# Variants of a minibinder against a Clostridium glyoxalase

The target is a glyoxalase from an unclassified Clostridium.

Target sequence: MKLRNVLIVVKDIEQSKKYYHDLFGLEMLLDNGENMILSEGLVLQEEECWKDFLQGDVLPRNNHSELYFEEAEIERFVDKLERLYPETEYVNPLTTHSWGQKVIRFYDLDGNLIEVGTPA

Starting binder sequence: GVSLRQKMDLIHLAATAAVDLHYSIQAAEGVDPGEARELRRMFARLEDLQRRIYMENDPSAIPDFLDLAAEVARRQ

This is the structural model for those sequences.
């Protein structure tokens, strides 16, 4: 059993492509128009197409999943996040756990939950 | 044409193939130029087949894509 890829739903694929490249260095591998495949196996799926396929709604900030990224230079990451995406909605600010790891949790442009943490 | 269900059913196979080829090309680059060139040709073919499926709604590209995805998987 292998986890091969993860699909997230977005309103504007080109904006999300830029967002995930700017923050996490993900590269576009394929552009299918209504979906886009990024490096590491992150799939950007256009929202209206996804609602039509599932015959259902997409609920932003539903907290049912979380993407986790690892960043050693987390303070520099936070400075970049605030400079490039000043409207970011935080769940928690940069926080230090008792064991020394630093983490920050926030929503992407579409209300998908992200956490960034320092390596162990 | 190509239906919405067909497009959705193919997403994860396409993502798997694209990611595997991308990292295989990186691994071959500067080490085995012939292999890297062959893998880049396969990636270009993947791009063409995906465009035909998603943008041109050409269902005849689906069997060729499935064959390519299977070949990429065998190389792993």
């Amino acid at each position: 059993m292998k986890l091969r890829n993860v699909l997230i739903v977005v309103k504007d694929i080109e904006q999300s492509k830029k967002y995930y490249h700017d923050l996490f260095g993900l590269e576009m591998l394929l552009d299918n128009g209504e979906n886009m495949i990024l490096s590491e196996g992150l799939v950007l799926q256009e929202e209206e197409c996804w609602k039509d396929f599932l015959q259902g709604d997409v609920l932003p900030r539903n907290n049912h999943s979380e993407l986790y990224f690892e960043e050693a230079e987390i303070e520099r990451f936070v400075d970049k996040l605030e400079r490039l995406y000043p409207e970011t909605e935080y769940v928690n600010p940069l926080t230090t756990h008792s064991w020394g790891q630093k983490v920050i949790r926030f929503y992407d442009l579409d209300g998908n939950l992200i956490e960034v943490g320092t390596p162990a | 044409g190509v239906s919405l269900r067909q497009k959705m059913d193919l997403i994860h196979l396409a993502a798997t193939a694209a990611v595997d080829l991308h990292y295989s090309i990186q691994a071959a680059e500067g080490v085995d130029p012939g292999e890297a060139r062959e893998l880049r040709r396969m990636f270009a073919r993947l791009e063409d087949l995906q465009r035909r499926i998603y943008m041109e709604n050409d269902p005849s590209a689906i069997p060729d894509f499935l064959d390519l995805a299977a070949e990429v998987a065998r190389r792993q």

All structures and binding changes here are computed predictions, not laboratory measurements.

## 1. I11V

Would I11V hurt how this binder sticks to the target? No, the swap is predicted to have no real effect. In the binder's first helix, Ile11 rests against the target's Leu7 and Val43, whereas the shorter valine meets Asn35. The new contact may offset the lost ones. The starting design remains the incumbent, the best so far and the base for the next variant.

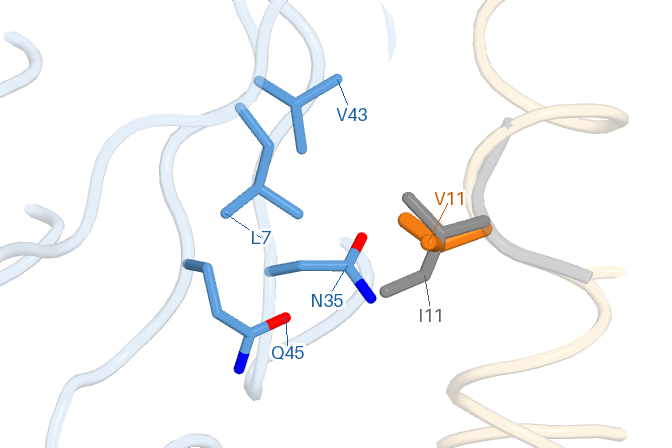
I11V, with the old side chain in gray, the new one in orange, and target Leu7, Asn35, Val43 and Gln45 in blue. Dashes in these pictures mark polar contacts in a single prediction; the text goes by what most predictions agree on, which may be fewer bonds.

## 2. L4W, D20N, Q50L

Would L4W, D20N and Q50L be expected to raise or lower binding? Lower it, most likely. Binder position 4 leaves the target's Asp52 and Phe53 for Glu34 and Cys49. Neutral Asn20 gives up the salt bridge to target Arg4, and Leu50 cannot keep the hydrogen bond to target Asn32. These polar losses are plausible causes, though neither is isolated.

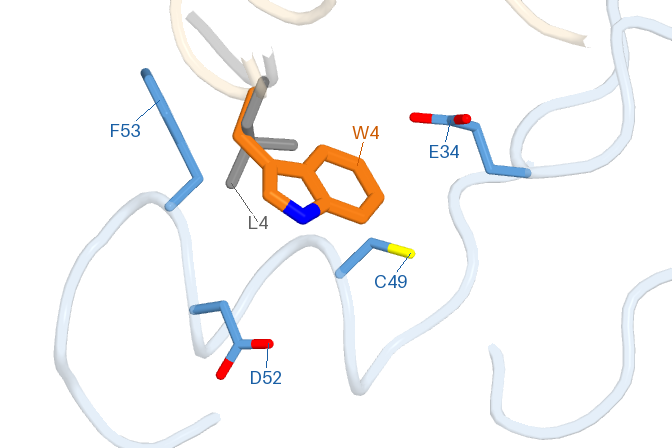
L4W beside target Glu34, Cys49, Asp52 and Phe53.

## 3. R5M

Does R5M compromise predicted binding? No, it roughly matches the incumbent, which stays. Arginine and methionine both only graze the target's Phe53, suggesting that binder position 5 contributes little. An added contact between binder Met8 and target Cys49 brings no evident benefit.

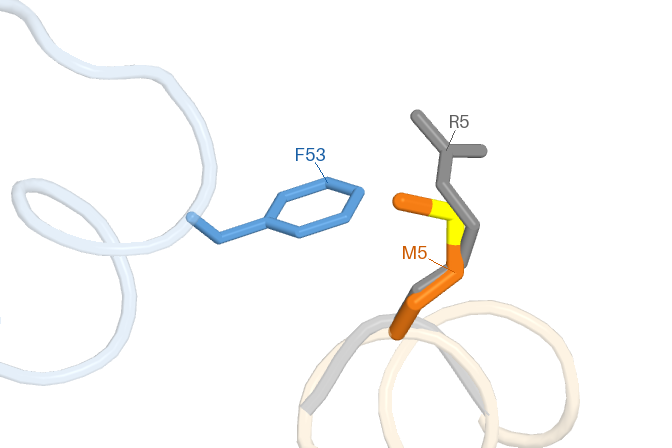
R5M next to target Phe53.

## 4. M55I

Would M55I weaken the binder's hold? No, little change is predicted, and the swap is not kept. Met55, in the binder's second helix, lies against target Asn32, while isoleucine only brushes Asp31 and Asn32. Binder Ile11 gains contact with target Asn35 and binder His12 loses its backbone hydrogen bond to target Asn5, perhaps an even trade overall.

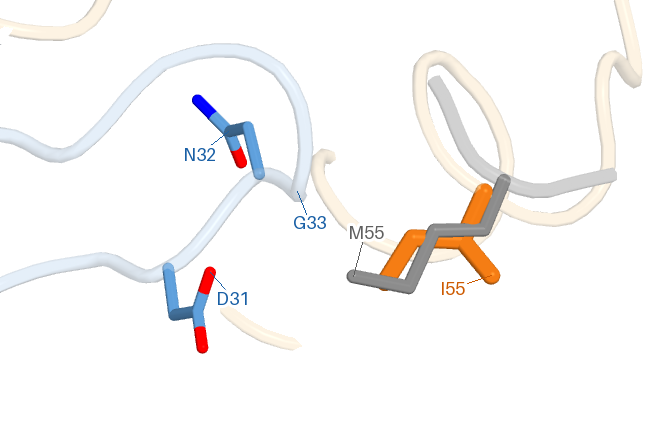
M55I near target Asp31, Asn32 and Gly33.

## 5. A15V

Should A15V raise or lower binding relative to the incumbent? Lower it sharply, the prediction says. The binder's Ala15 nestles against the target's Asn5 and Ile37, and with valine there the binder can no longer be placed reliably. The likely reason is that the first helix lies too close to the target's strands to admit a branched side chain.

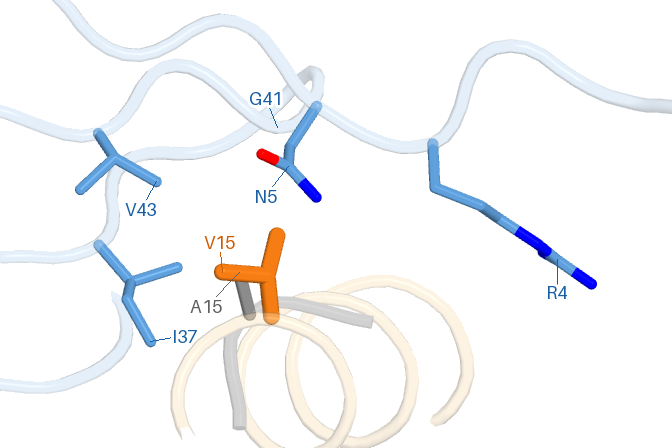
A15V with target Asn5, Ile37, Gly41 and Val43.

## 6. Q50M, M55Q, P59A

Do Q50M, M55Q and P59A compromise binding? No, they are a predicted improvement, and this variant becomes the incumbent. Binder Met50 replaces a hydrogen bond to target Asn32 with packing against Leu30 and Asn32, a role suited to its flexible, nonpolar chain. Gln55 only skims the target, and position 59, in the third helix, stays clear of it.

Elsewhere, binder Tyr54 gains a hydrogen bond to target Asn35 and binder Met8 reaches target Cys49, while binder Ala18 loses target Leu29. No single swap can take the credit.

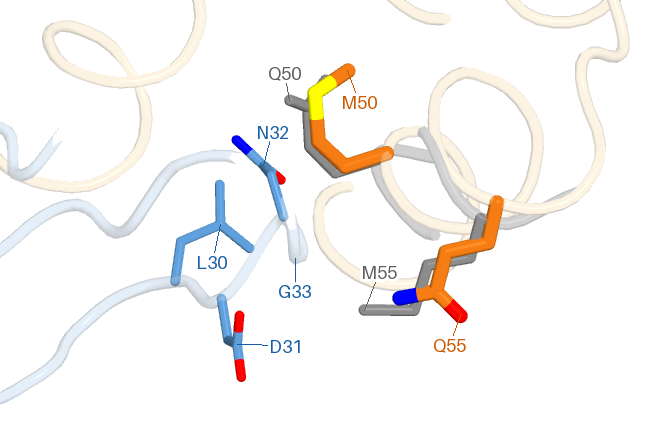
Q50M and M55Q along target Leu30, Asp31, Asn32 and Gly33.

## 7. R5N, T16Y, M50N

Would R5N, T16Y and M50N hurt binding? Yes, they are predicted to hurt. The binder's Tyr16 leans on target Arg4 but forfeits threonine's hydrogen bond to target Asn5, which also loses a hydrogen bond and packing from binder His12. Binder position 5 loosens from target Phe53, while position 50 keeps its partners. Disruption around the target's Asn5 is a reasonable suspect.

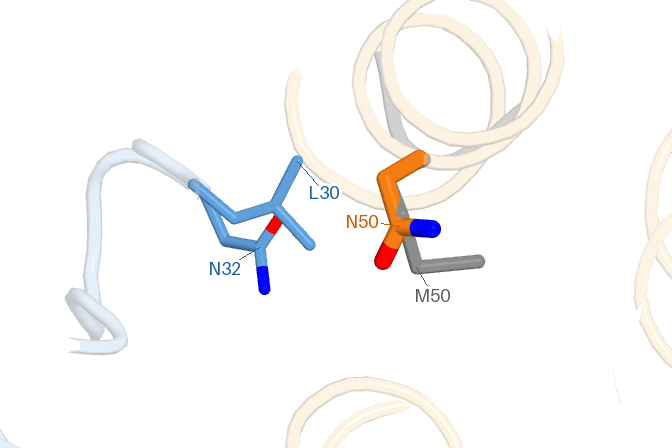
M50N beside target Leu30 and Asn32.

## 8. A18Q

Would A18Q be expected to strengthen or weaken binding? Weaken it, and by a wide margin. Ala18, in the binder's first helix, sits against the target's Leu30, and the glutamine variant yields no dependable bound structure. A long polar side chain probably fits poorly against this close, hydrophobic surface.

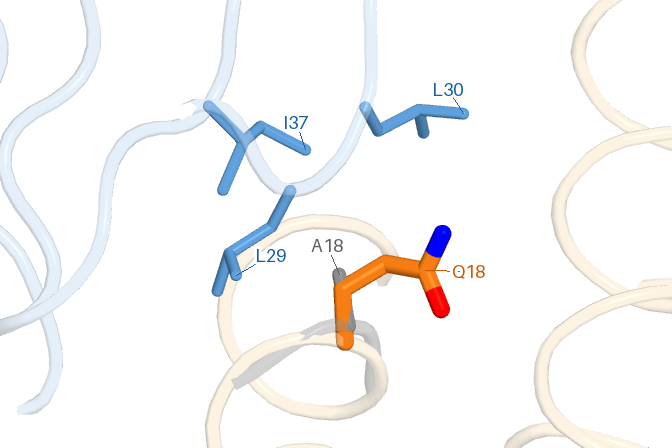
A18Q with target Leu29, Leu30 and Ile37.

## 9. V19N

Does V19N compromise binding relative to the incumbent? No, it improves predicted binding and is carried forward. The binder's Val19 simply touches target Leu29. Asparagine keeps that contact, adds target Ser39, and hydrogen-bonds to the target's backbone at Leu38, Glu40 and Gly41. Its amide appears to satisfy backbone groups that valine cannot.

Binder Ile11 and Ala18 also pick up target Asn35 and Leu29, respectively, although binder Arg5 and Met50 lose their packing.

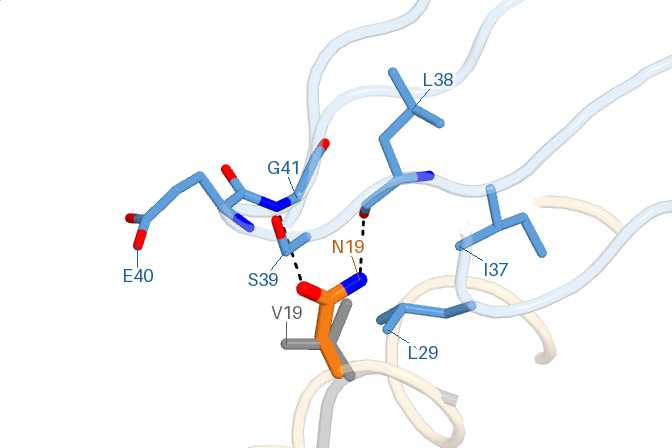
V19N among target Leu29, Leu38, Ser39, Glu40 and Gly41.

## 10. T16E, H22E, Y23K

Would T16E, H22E and Y23K loosen the binder's grip? Yes, they are predicted to. Binder Glu16 forms a salt bridge with target Arg4, but its position no longer hydrogen-bonds to target Asn5, and binder His12 loses its backbone bond there too. Glu22 still touches target Leu29, while Lys23 drops tyrosine's hydrogen bonds to target Glu40. The new charge pair apparently cannot cover the losses.

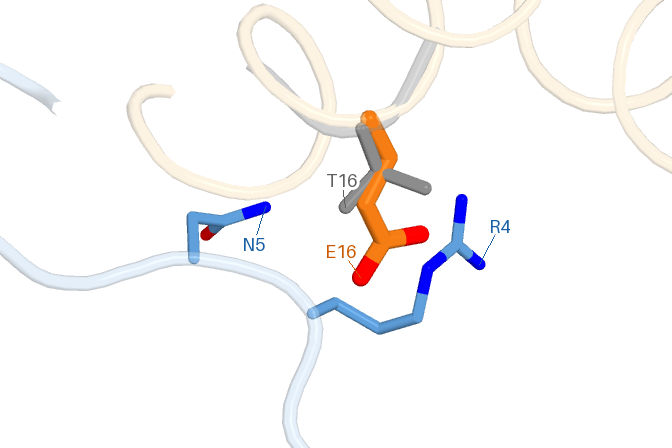
T16E next to target Arg4 and Asn5.

## 11. I11L, Y23R, A44D

Are I11L, Y23R and A44D expected to raise or lower binding? Raise it, most likely, and all three join the incumbent. Binder Leu11 keeps the target's Asn35 and Val43 and exchanges Leu7 for Ile37, perhaps a better hydrophobic fit.

The other contacts do not explain the gain. Binder Arg23 gives up the bonds to target Glu40 and brings a like charge near target Arg4, Asp44 makes no lasting contact, and Ala15 loses touch with target Asn5.

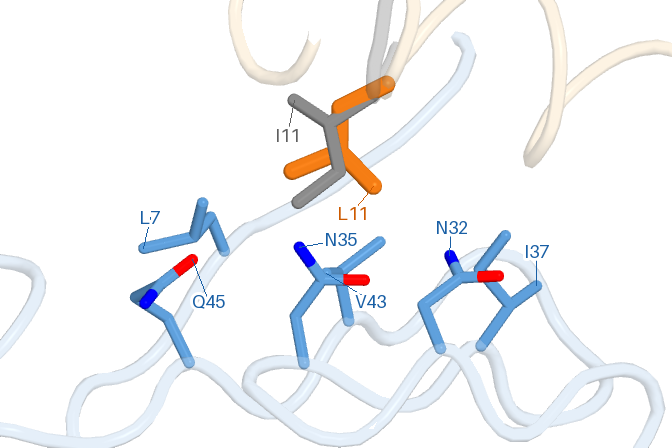
I11L among target Leu7, Asn35, Ile37 and Val43.

## 12. M8V, D20H, F43I

Do M8V, D20H and F43I compromise predicted binding? Yes, severely. Binder Val8 still meets the target's Trp50 and Phe53, but His20 loses the salt bridge to target Arg4, and Ile43, in the second helix, falls short of target Leu29 and Leu30. The hydrogen bond from binder Tyr54 to target Asn35 also disappears. Losing a charge pair and a hydrophobic anchor together probably outweighs new packing by binder Leu4 and Met50.

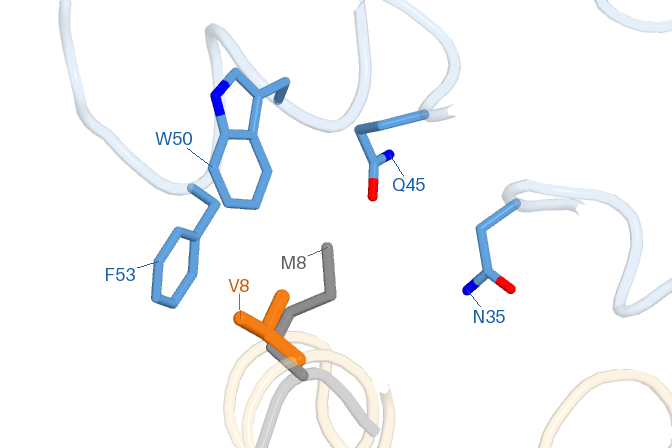
M8V near target Gln45, Trp50 and Phe53.

## 13. A15T, T16E, E47F

Would A15T, T16E and E47F hurt how the binder sticks? Yes, they are predicted to hurt a great deal. Binder Thr15 touches the target's Asn5, Gly41 and Val43 as well as Ile37, which may signal crowding. Binder Glu16 abandons target Asn5 to pair with Arg4, while binder Asp20 loses that same partner, so the salt bridge merely moves. Phe47 touches target Leu30 just as glutamate does.

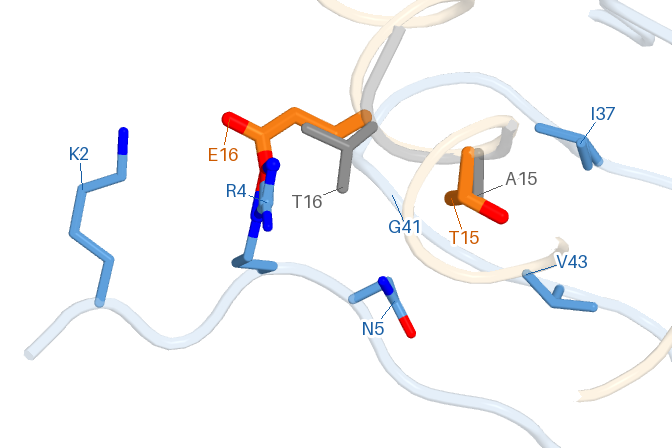
A15T and T16E with target Arg4, Asn5, Ile37, Gly41 and Val43.

## 14. L4Y, R23K, F43Q

Relative to the incumbent, would L4Y, R23K and F43Q raise or lower predicted binding? Lower it, most likely. Binder Tyr4 keeps target Phe53, adds Glu34 and Cys49, and hydrogen-bonds to Gln45. Lys23 avoids the close approach to target Arg4. However, Gln43 loses the aromatic ring's contact with target Leu29 and Leu30, which may cost more than those changes return.

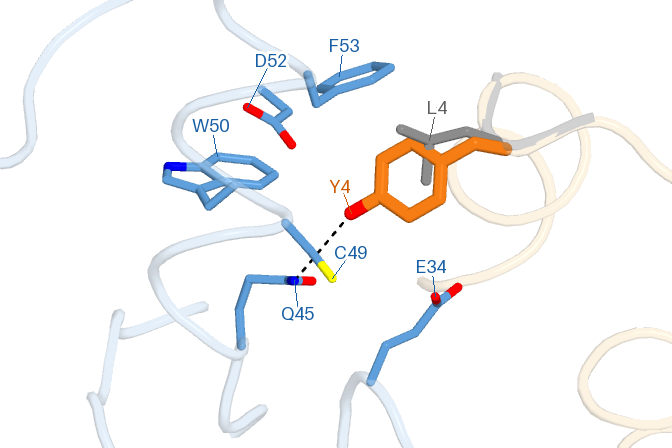
L4Y beside target Glu34, Gln45, Cys49 and Phe53.

## 15. R41E, F43L, Y54F

Do R41E, F43L and Y54F compromise binding? Yes, the predicted loss is large. Binder position 41 stays off the target either way. Leu43, though hydrophobic, fails to hold the target's Leu29 and Leu30, suggesting that phenylalanine's reach and shape matter. Phe54 keeps target Asn32 and Glu34 but lacks the hydroxyl that bonds to Asn35. A new hydrogen bond from binder Gln55 to the backbone of target Asp31 does not rescue the variant.

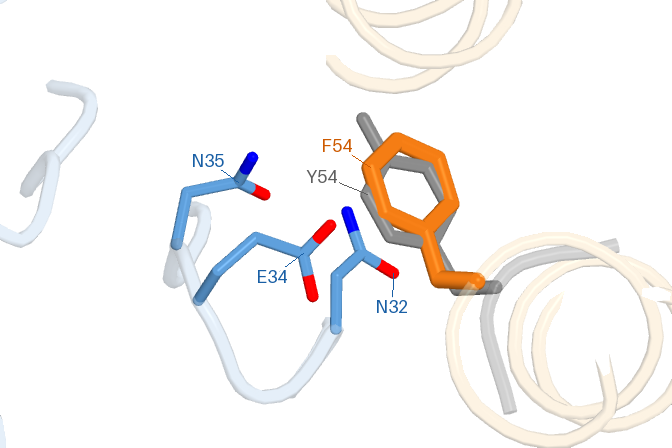
Y54F next to target Asn32, Glu34 and Asn35.

## 16. A14L, N19R, F43V

Would A14L, N19R and F43V weaken the binder's hold? Yes, drastically in the prediction, which gives no trustworthy bound arrangement. Binder Ala14 just grazes the target's Leu30 and Ile37, so leucine may lack room. Arginine is unlikely to reproduce Asn19's bonds to the target backbone, and valine is much shorter than Phe43. Without new contacts to inspect, the cause stays open.

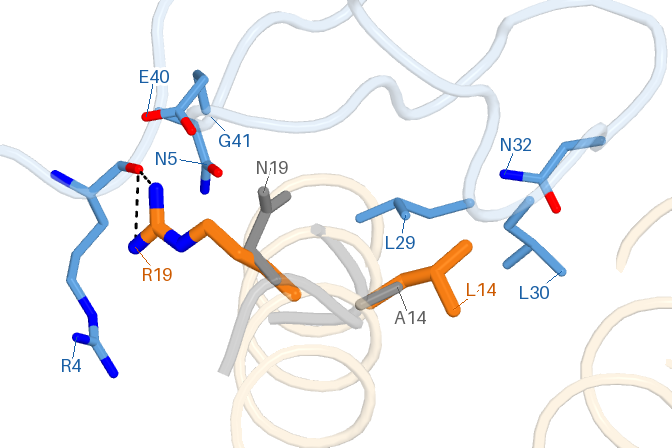
N19R and A14L with target Leu29, Leu30, Glu40 and Gly41.

## 17. K7N, A18L, Y54N

Would K7N, A18L and Y54N be expected to raise or lower binding? Lower it greatly. Binder Leu18 still meets the target's Leu29 and Leu30, but binder Phe43 and Leu46 both lose Leu30, as though the larger side chain displaces them. Binder Asn54 hydrogen-bonds to target Asn32 while surrendering Glu34 and Asn35, and position 7 loses only a glancing contact. Gains by binder Met50 and Gln55 seem insufficient to compensate.

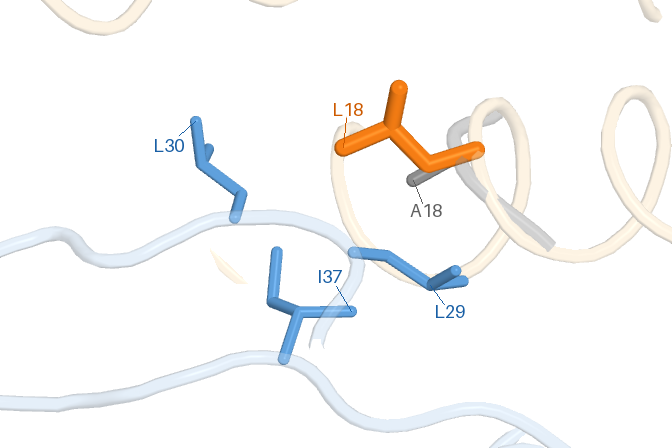
A18L beside target Leu29, Leu30 and Ile37.

## 18. L4F, A14R, A15G

Do L4F, A14R and A15G compromise predicted binding? Yes, heavily, and no convincing complex emerges. Binder Arg14 may crowd the target's Leu30 and Ile37, while Gly15 removes the methyl group resting on Ile37 and could destabilize the helix. Whether Phe4 could keep leucine's contact with target Phe53 is unknown. The incumbent stands.

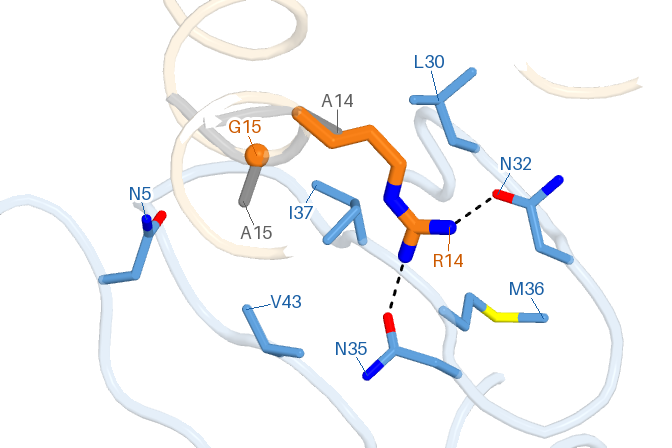
A14R and A15G near target Asn5, Leu30, Ile37 and Val43.

## Which design comes out best?

Variant 11 does, and it is predicted to bind far better than the starting design, with a confidently modelled interface. It carries I11L, V19N, Y23R, A44D, Q50M, M55Q and P59A.

Final binder sequence: GVSLRQKMDLLHLAATAANDLHRSIQAAEGVDPGEARELRRMFDRLEDLMRRIYQENDASAIPDFLDLAAEVARRQ

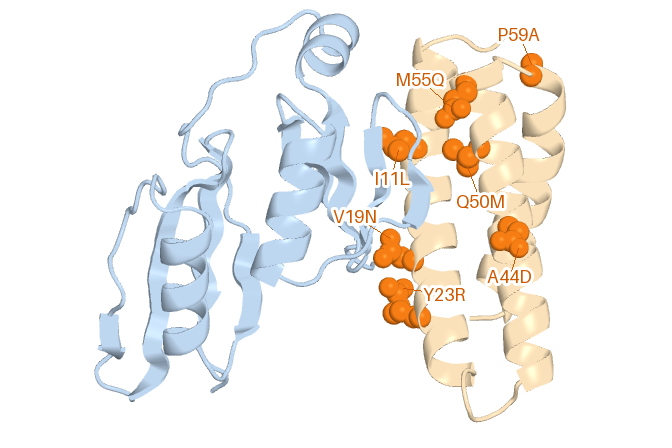
The final complex, with the target in pale blue, the binder in pale orange, and side chains that differ from the start as orange spheres.

## What does this target want from a binder?

The predictions favor a first helix lying close against the target's strands, with alanine at binder positions 15 and 18, and probably 14. Hydrophobic side chains extend that surface: binder Leu11 meets target Ile37 and Val43, while binder Leu4 and Met8 cover target Phe53. From the second helix, Phe43 rests on the target's Leu29 and Leu30, helped by Leu46. Every variant replacing Phe43 fares worse, although each includes other swaps.

The favored polar groups have specific partners. The clearest is binder Asn19, whose amide bonds to the target backbone and which improves predicted binding on its own. Evidence from combined swaps also supports keeping binder His12 and Thr16 on target Asn5, acidic Asp20 on target Arg4, and the Tyr54 hydroxyl on target Asn35.

The predictions disfavor enlarging the close-fitting alanines, removing the ring at position 43, and trading the hydrogen bonds to target Asn5 for contact with Arg4. Binder positions 5 and 55 appear more forgiving.